Q: The target is the putative N-acetyltransferase YjcF from Clostridiaceae.

Target sequence: MKDITYKYINYKDEKFKQVMYLRYYILFEPYNKIEKYKYDDLDSISIHLVALDKDKVIGYSRMTNTNGKGKITNVLVSIEYVNRGIGFEMMKKHIIKAKEDNMSYIYLSARLDTVNFYKKVGFQCEDKVRISERSGLPLQKMYISYL

Starting minibinder: GKKYSDLDLEDARKALEAIKRLAERILELVERYEEEGDKEALEELIEALDEMQENAKFLDENNPDLLKEAIKVRLKISDRLDDIVDQYYDMKAQ

Computed backbone of the complex, before any changes:
């Protein structure tokens, strides 16, 4: 586990094919009917953090800076590597990068069962956000402000 | 890099106009999903998003200057769309 490295890559990096596979496998493969490979236009304006075991991408998270507000999406860790602090380290890297890039505010939408994880990182919950029973899925918006 | 044939420009403009039309449709589908709990609207939204991304991929490959315009359209709807897309993918990842 000491051999896990973290770096930001752009969407044209050769390792981004592994990112798209990880993102596809976790987000789309359960349907079998969704395209194996999915382009996302925000990738061209985002920074992409990978966690690497040697040359293998085993963790990924995206941050998109819009006018000083950074949206974190796709906080993914390969199932064989979960519960090893990789997600925590990726979030710390995003906080450092947000400060370097002069983002005054970073935020994400957390599943309720992950809220405590993000609190440990330093995120705060926004005011209570009511999720409609008709929409079905509660997400808690969380943020870090002041850099 | 700005030398495009008239046919290449026409195809790129069609892709951008499709992106704009799909963004308007996505906003309507977001409203149906959020206000009415219409789960079919969610599937239609994801399909419309997929089509929008295919057109954006075409622009990225063939006219990056117009991709910049397409991204402006995408960002205008992001605040309304992002939470729903995140929910959809989180639900599917479980």
């Amino acid at each position: 586990m000491k051999d896990i490295t973290y770096k930001y890559i752009n969407y044209k990096d050769e390792k981004f094919k592994q990112v798209m596979y990880l993102r596809y496998y976790i987000l789309f493969e359960p349907y079998n009917k969704i395209e194996k490979y999915k382009y996302d236009d925000l990738d061209s304006i985002s920074i992409h953090l990978v966690a690497l075991d040697k040359d293998k991408v085993i963790g990924y998270s995206r941050m998109t800076n819009t006018n000083g507000k950074g949206k974190i999406t796709n906080v993914l860790v390969s199932i064989e590597y979960v519960n090893r602090g990789i997600g925590f380290e990726m979030m710390k890297k995003h906080i450092i990068k947000a400060k370097e890039d002069n983002m005054s505010y970073i935020y994400l939408s957390a599943r309720l069962d992950t809220v405590n994880f993000y609190k440990k990182v330093g995120f705060q919950c926004e005011d209570k956000v009511r999720i409609s029973e008709r929409s079905g899925l509660p997400l808690q918006k969380m943020y870090i402000s002041y850099l | 890099g700005k030398k495009y044939s008239d046919l290449d420009l026409e195809d790129a403009r069609k892709a951008l106009e499709a992106i704009k039309r799909l963004a308007e449709r996505i906003l309507e589908l977001v409203e149906r999903y959020e206000e009415e709990g219409d789960k079919e609207a969610l599937e239609e939204l994801i399909e419309a998003l997929d089509e929008m991304q295919e057109n954006a991929k075409f622009l990225d490959e063939n006219n990056p200057d117009l991709l910049k315009e397409a991204i402006k359209v995408r960002l205008k709807i992001s605040d309304r769309l992002d939470d729903i897309v995140d929910q959809y993918y989180d639900m599917k990842a479980q």

All structures and changes in binding here are predictions, not measurements. What does Leu67Glu + Ile71Leu do to the binder?

A: It brings a large predicted loss. In binder helix 3, Leu67 grazes target Tyr39 and Ser44, while Ile71 rests against target Ile45. The mutant cannot be placed reliably, so either the added charge or the altered shape could be responsible.

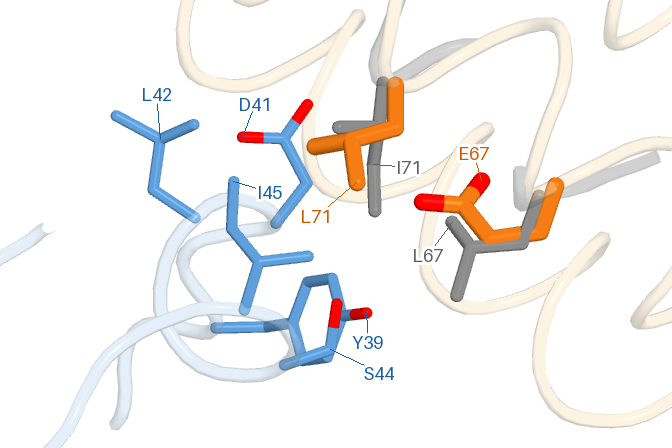
Leu67Glu + Ile71Leu is overlaid on the earlier pose near target Tyr39, Ser44 and Ile45, with old side chains gray, new ones orange and target residues blue. Dashes in these pictures mark polar contacts in a single prediction; the text follows the consensus of the predictions, so the two can differ.

Q: What about Arg74Glu + Asp82Glu, also in helix 3?

A: Computed binding goes down sharply, leaving no dependable pose. Arg74 normally lies against target Leu42 and forms a salt bridge with target Asp41, while Asp82 pairs with target Lys71. Reversing the charge beside Asp41 probably causes repulsion, though the longer acid at 82 may contribute.

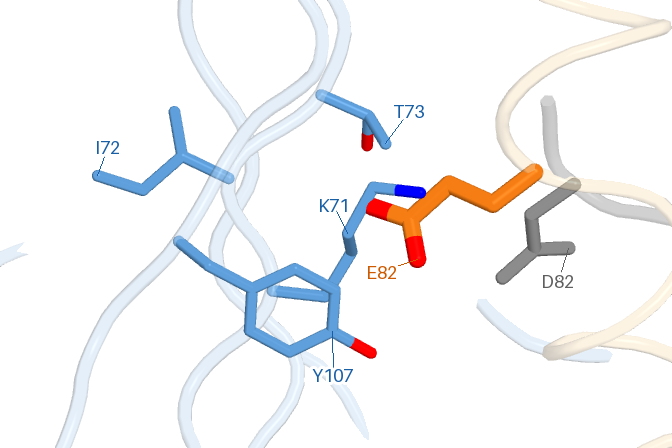
Asp82Glu is overlaid on the earlier pose near target Lys71 and Tyr107.

Q: How does Ser78Asp + Ala93Gln fare?

A: Predicted affinity increases, and this becomes the parent sequence for subsequent mutants. In helix 3, position 78 trades a glancing contact with target Leu42 for a salt bridge to target Lys71. Position 93 trades packing against target Ile26 for a hydrogen bond to the neighboring Leu27 backbone. Either could explain the gain.

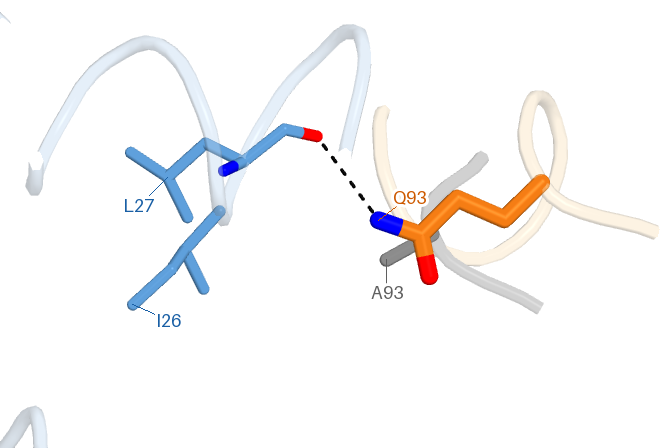
Ala93Gln appears beside target Ile26 and Leu27, with the old binder overlaid on the new pose.

Q: And Asp50Glu + Asp83Met?

A: The modelled interaction gets weaker. Glu50 preserves helix 2's salt bridge to target Lys38. In helix 3, Met83 still touches target Leu139 but lacks the aspartate's hydrogen bond to target Ser109. Binder Gln53 also loses a hydrogen bond to target Asp41, so missing polar contacts are a plausible cause.

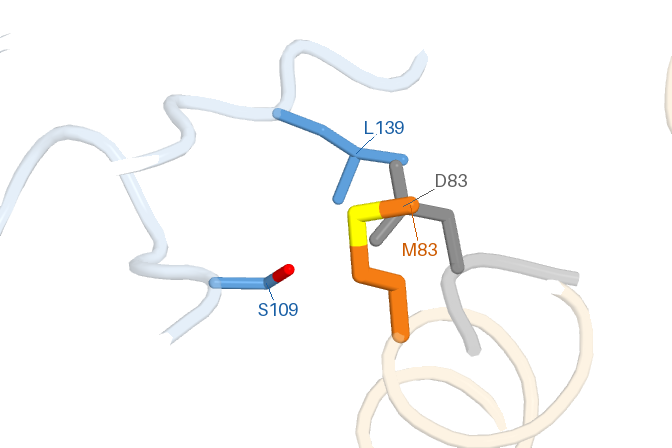
Asp83Met is shown with target Ser109 and Leu139.

Q: What happens with Asp60Asn + Leu67Lys?

A: The pair is predicted to destabilize the complex. Asp60, in helix 2, hydrogen-bonds to target Tyr11 and Tyr39, whereas asparagine keeps only the Tyr11 bond. Lys67 adds bonds to target Tyr11 and Ser44, but the binder shifts, and target Asp41 loses its salt bridge with Arg74 and a hydrogen bond with Gln53. The new bonds apparently cannot compensate.

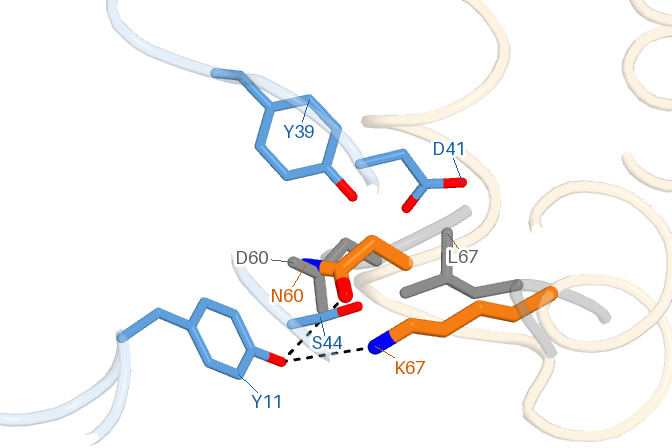
Asp60Asn + Leu67Lys is shown with target Tyr11, Tyr39, Asp41 and Ser44.

Q: What does Asp50Gln do?

A: Predicted affinity decreases. The neutral amide touches target Lys38 but cannot form the aspartate's salt bridge, and binder Gln53 switches a hydrogen bond from target Asp41 to Asp40. Charge may be only part of the story, since the Glu50 mutant keeps the bridge and also loses ground.

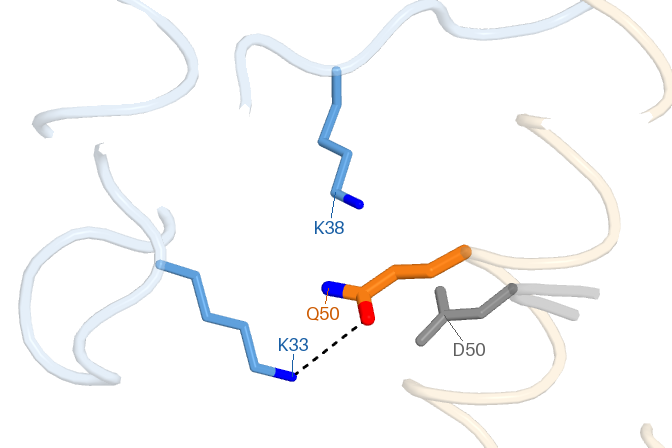
Asp50Gln is shown with target Lys33 and Lys38.

Q: How about Asn63Phe?

A: Computed binding goes up, and Phe63 joins the parent sequence. Neither side chain makes a lasting target contact from this loop between helices 2 and 3. A salt bridge appears elsewhere, between binder Asp90 and target Arg111, but local contacts do not explain the gain.

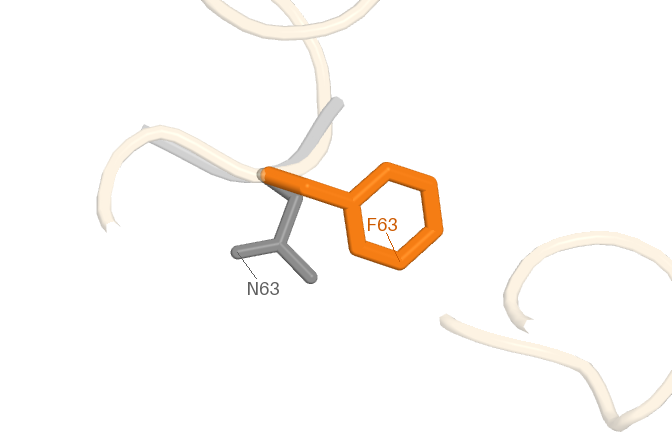
Asn63Phe is shown with no target residue near enough to draw.

Q: And Met52Tyr, in helix 2?

A: Predicted affinity is about the same, so Met52 stays. Methionine has no steady target contact, while tyrosine hydrogen-bonds to target Asp41. Elsewhere, binder Asp60 gains a salt bridge to target Lys12 and binder Asp78 loses its bridge to target Lys71, so the changes may cancel.

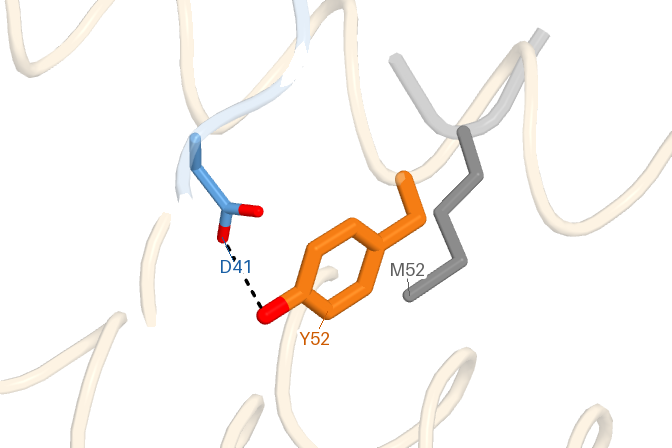
Met52Tyr is shown with target Asp41.

Q: What comes of Leu45Ala + Asp86Ala?

A: A large predicted gain, and both enter the parent sequence. Position 45, in helix 2, has no stable target contact before or after. In helix 3, Asp86 only brushes target Leu139, whereas alanine nestles against both Pro138 and Leu139. Binder Asp79 and Asp82 also settle against target Tyr107 and Ser109, respectively. A small nonpolar side chain probably suits that hydrophobic loop better than an acid, although neither replacement is tested alone.

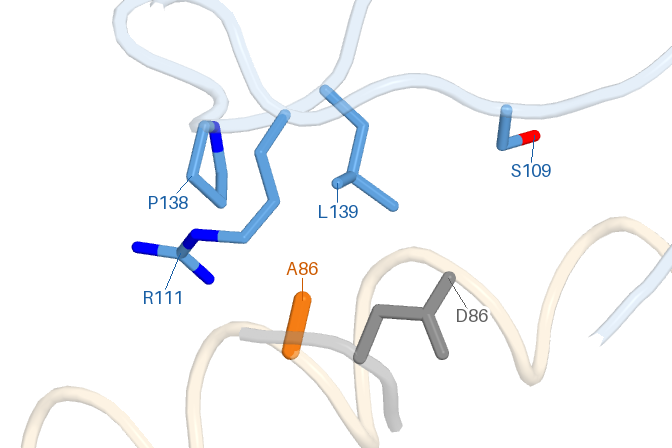
Asp86Ala is shown with target Ser109, Arg111, Pro138 and Leu139.

Q: What about Arg74Ser + Gln87Lys?

A: The modelled interaction gets much weaker, and no reliable pose emerges. In the parent sequence, Arg74 bridges to target Asp40 and Asp41 despite the nearby positive charge of target Arg62, while Gln87, further along helix 3, just skims target Leu137. Serine lacks arginine's reach and charge. Both mutants lacking Arg74 fare very poorly, suggesting an anchor, though each carries a second replacement.

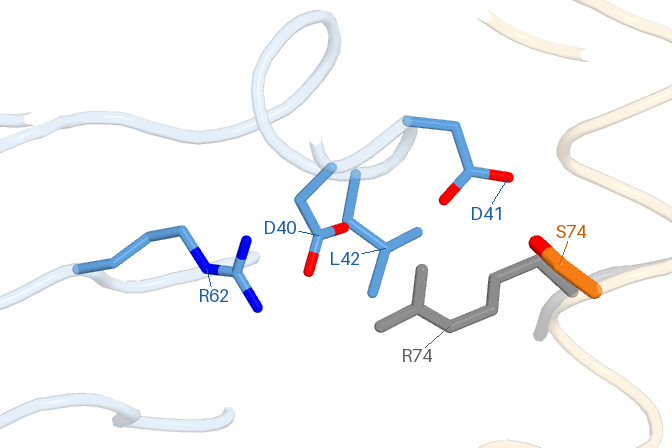
Arg74Ser is overlaid on the earlier pose near target Asp40, Asp41, Leu42 and Arg62.

Q: How does Gln53Lys + Gln93Pro turn out?

A: Computed binding goes down. Gln53, in helix 2, hydrogen-bonds to the backbone and side chain of target Asp41. Lysine instead pairs with target Asp40 and bonds to target Tyr24, and the pose moves. Pro93 gives up a faint contact with target Tyr31, and binder Tyr89 leaves target Phe28. The lost Asp41 bonds may matter, as may proline's tendency to disrupt helices.

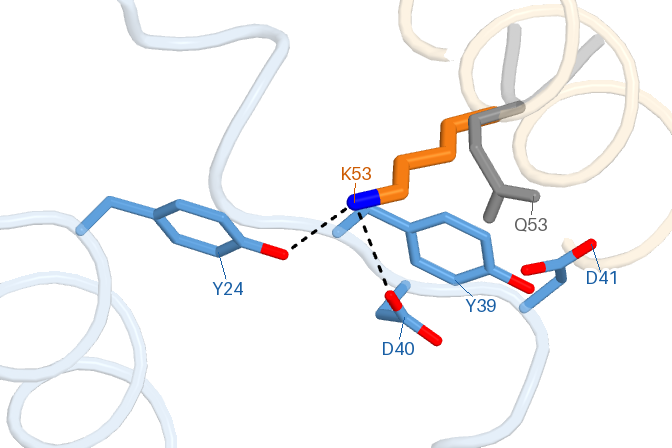
Gln53Lys is shown with target Tyr24, Asp40 and Asp41.

Q: And Ala56His + Lys92Ile?

A: Predicted affinity decreases steeply. His56 retains alanine's packing against target Asp41 and adds a hydrogen bond to its backbone. Ile92, in helix 3, meets target Tyr31, where lysine has no regular partner. However, binder Gln53 loses its bonds to Asp41, and Tyr89 separates from target Phe28. The bulkier histidine may crowd out Gln53, its helix 2 neighbor, but Ile92 could share the blame.

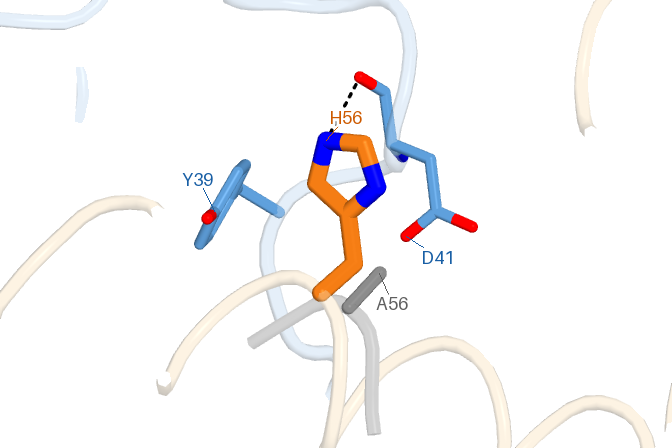
Ala56His is shown with target Tyr39 and Asp41.

Q: What does Leu67Ser + Tyr89Ile do?

A: It gives a predicted loss. Ser67 drops leucine's light contacts with target Tyr39, Asp41 and Ser44, and position 89 moves from target Phe28 to Tyr31. Hydrogen bonds from binder Gln53 to target Asp41 and binder Asp60 to target Tyr39 also disappear. Smaller side chains may support the two ends of helix 3 less well.

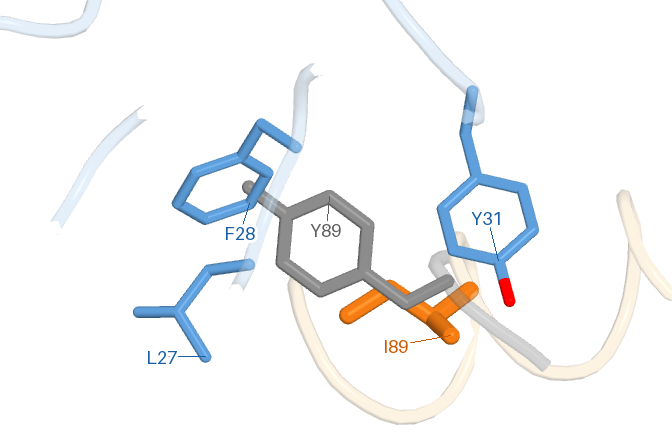
Tyr89Ile is shown with target Leu27, Phe28 and Tyr31.

Q: How about Glu54Arg + Asp78Asn?

A: This mutant is predicted to destabilize the complex. Position 54, in helix 2, has no persistent target contact either way. Neutral Asn78 only grazes target Leu42 and Lys71, giving up the salt bridge. Binder Asp82 also loses its hydrogen bond to target Ser109, and Tyr89 its contact with target Phe28.

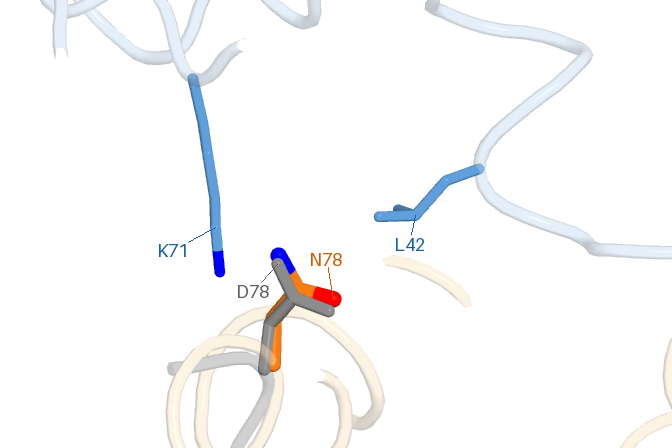
Asp78Asn is shown with target Leu42 and Lys71.

Q: And Glu54Arg alone?

A: Computed binding is essentially unchanged, and the parent sequence stays. Neither residue engages the target consistently. This points to Asp78Asn as the cause of the preceding loss, plausibly through removal of its charge.

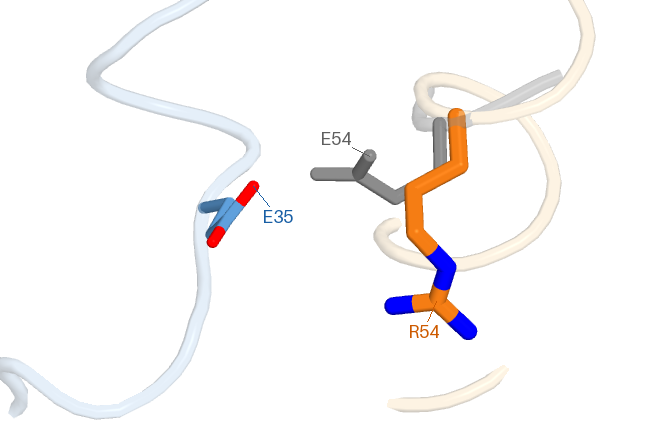
Glu54Arg is shown with target Glu35.

Q: Which design comes out best overall?

A: The one carrying Leu45Ala + Asn63Phe + Ser78Asp + Asp86Ala + Ala93Gln, with a large predicted gain over the start and a confidently modelled interface.

Its sequence: GKKYSDLDLEDARKALEAIKRLAERILELVERYEEEGDKEALEEAIEALDEMQENAKFLDENFPDLLKEAIKVRLKIDDRLDDIVAQYYDMKQQ

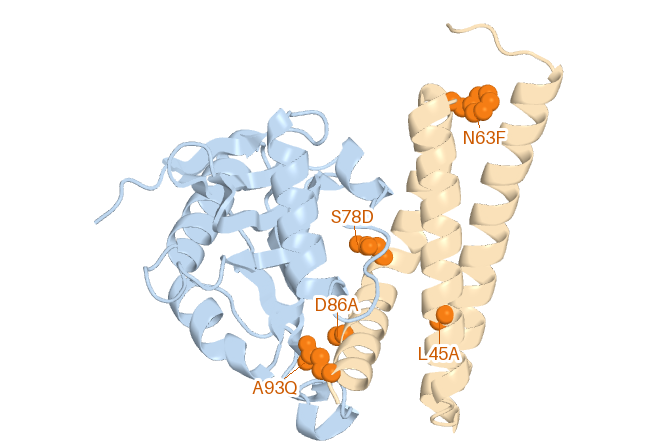
The final complex shows the target in pale blue and the binder in pale orange, with side chains that differ from the start as orange spheres.

Q: What does this target want from a binder?

A: The predictions favor a polar network around the target's Tyr39 to Asp41 loop. The binder supplies positive Arg74 for the two aspartates, the Gln53 amide and small Ala56 for Asp41, and acidic Asp60 for target Tyr11 and Tyr39.

Along helix 3, they favor hydrophobic Ile71 and Leu75 against target Ile45 and Leu42, then acids at 78, 79 and 82 around target Lys71. Small, nonpolar Ala86 suits target Pro138 and Leu139, and aromatic Tyr89 suits target Phe28. Binder Phe63 helps for unclear reasons.

They disfavor removing Arg74, neutralizing Asp50 or Asp78, and adding bulk at 56, although the evidence for 74 and 56 comes from paired replacements. New contacts tend not to pay when they displace existing bonds to target Asp41.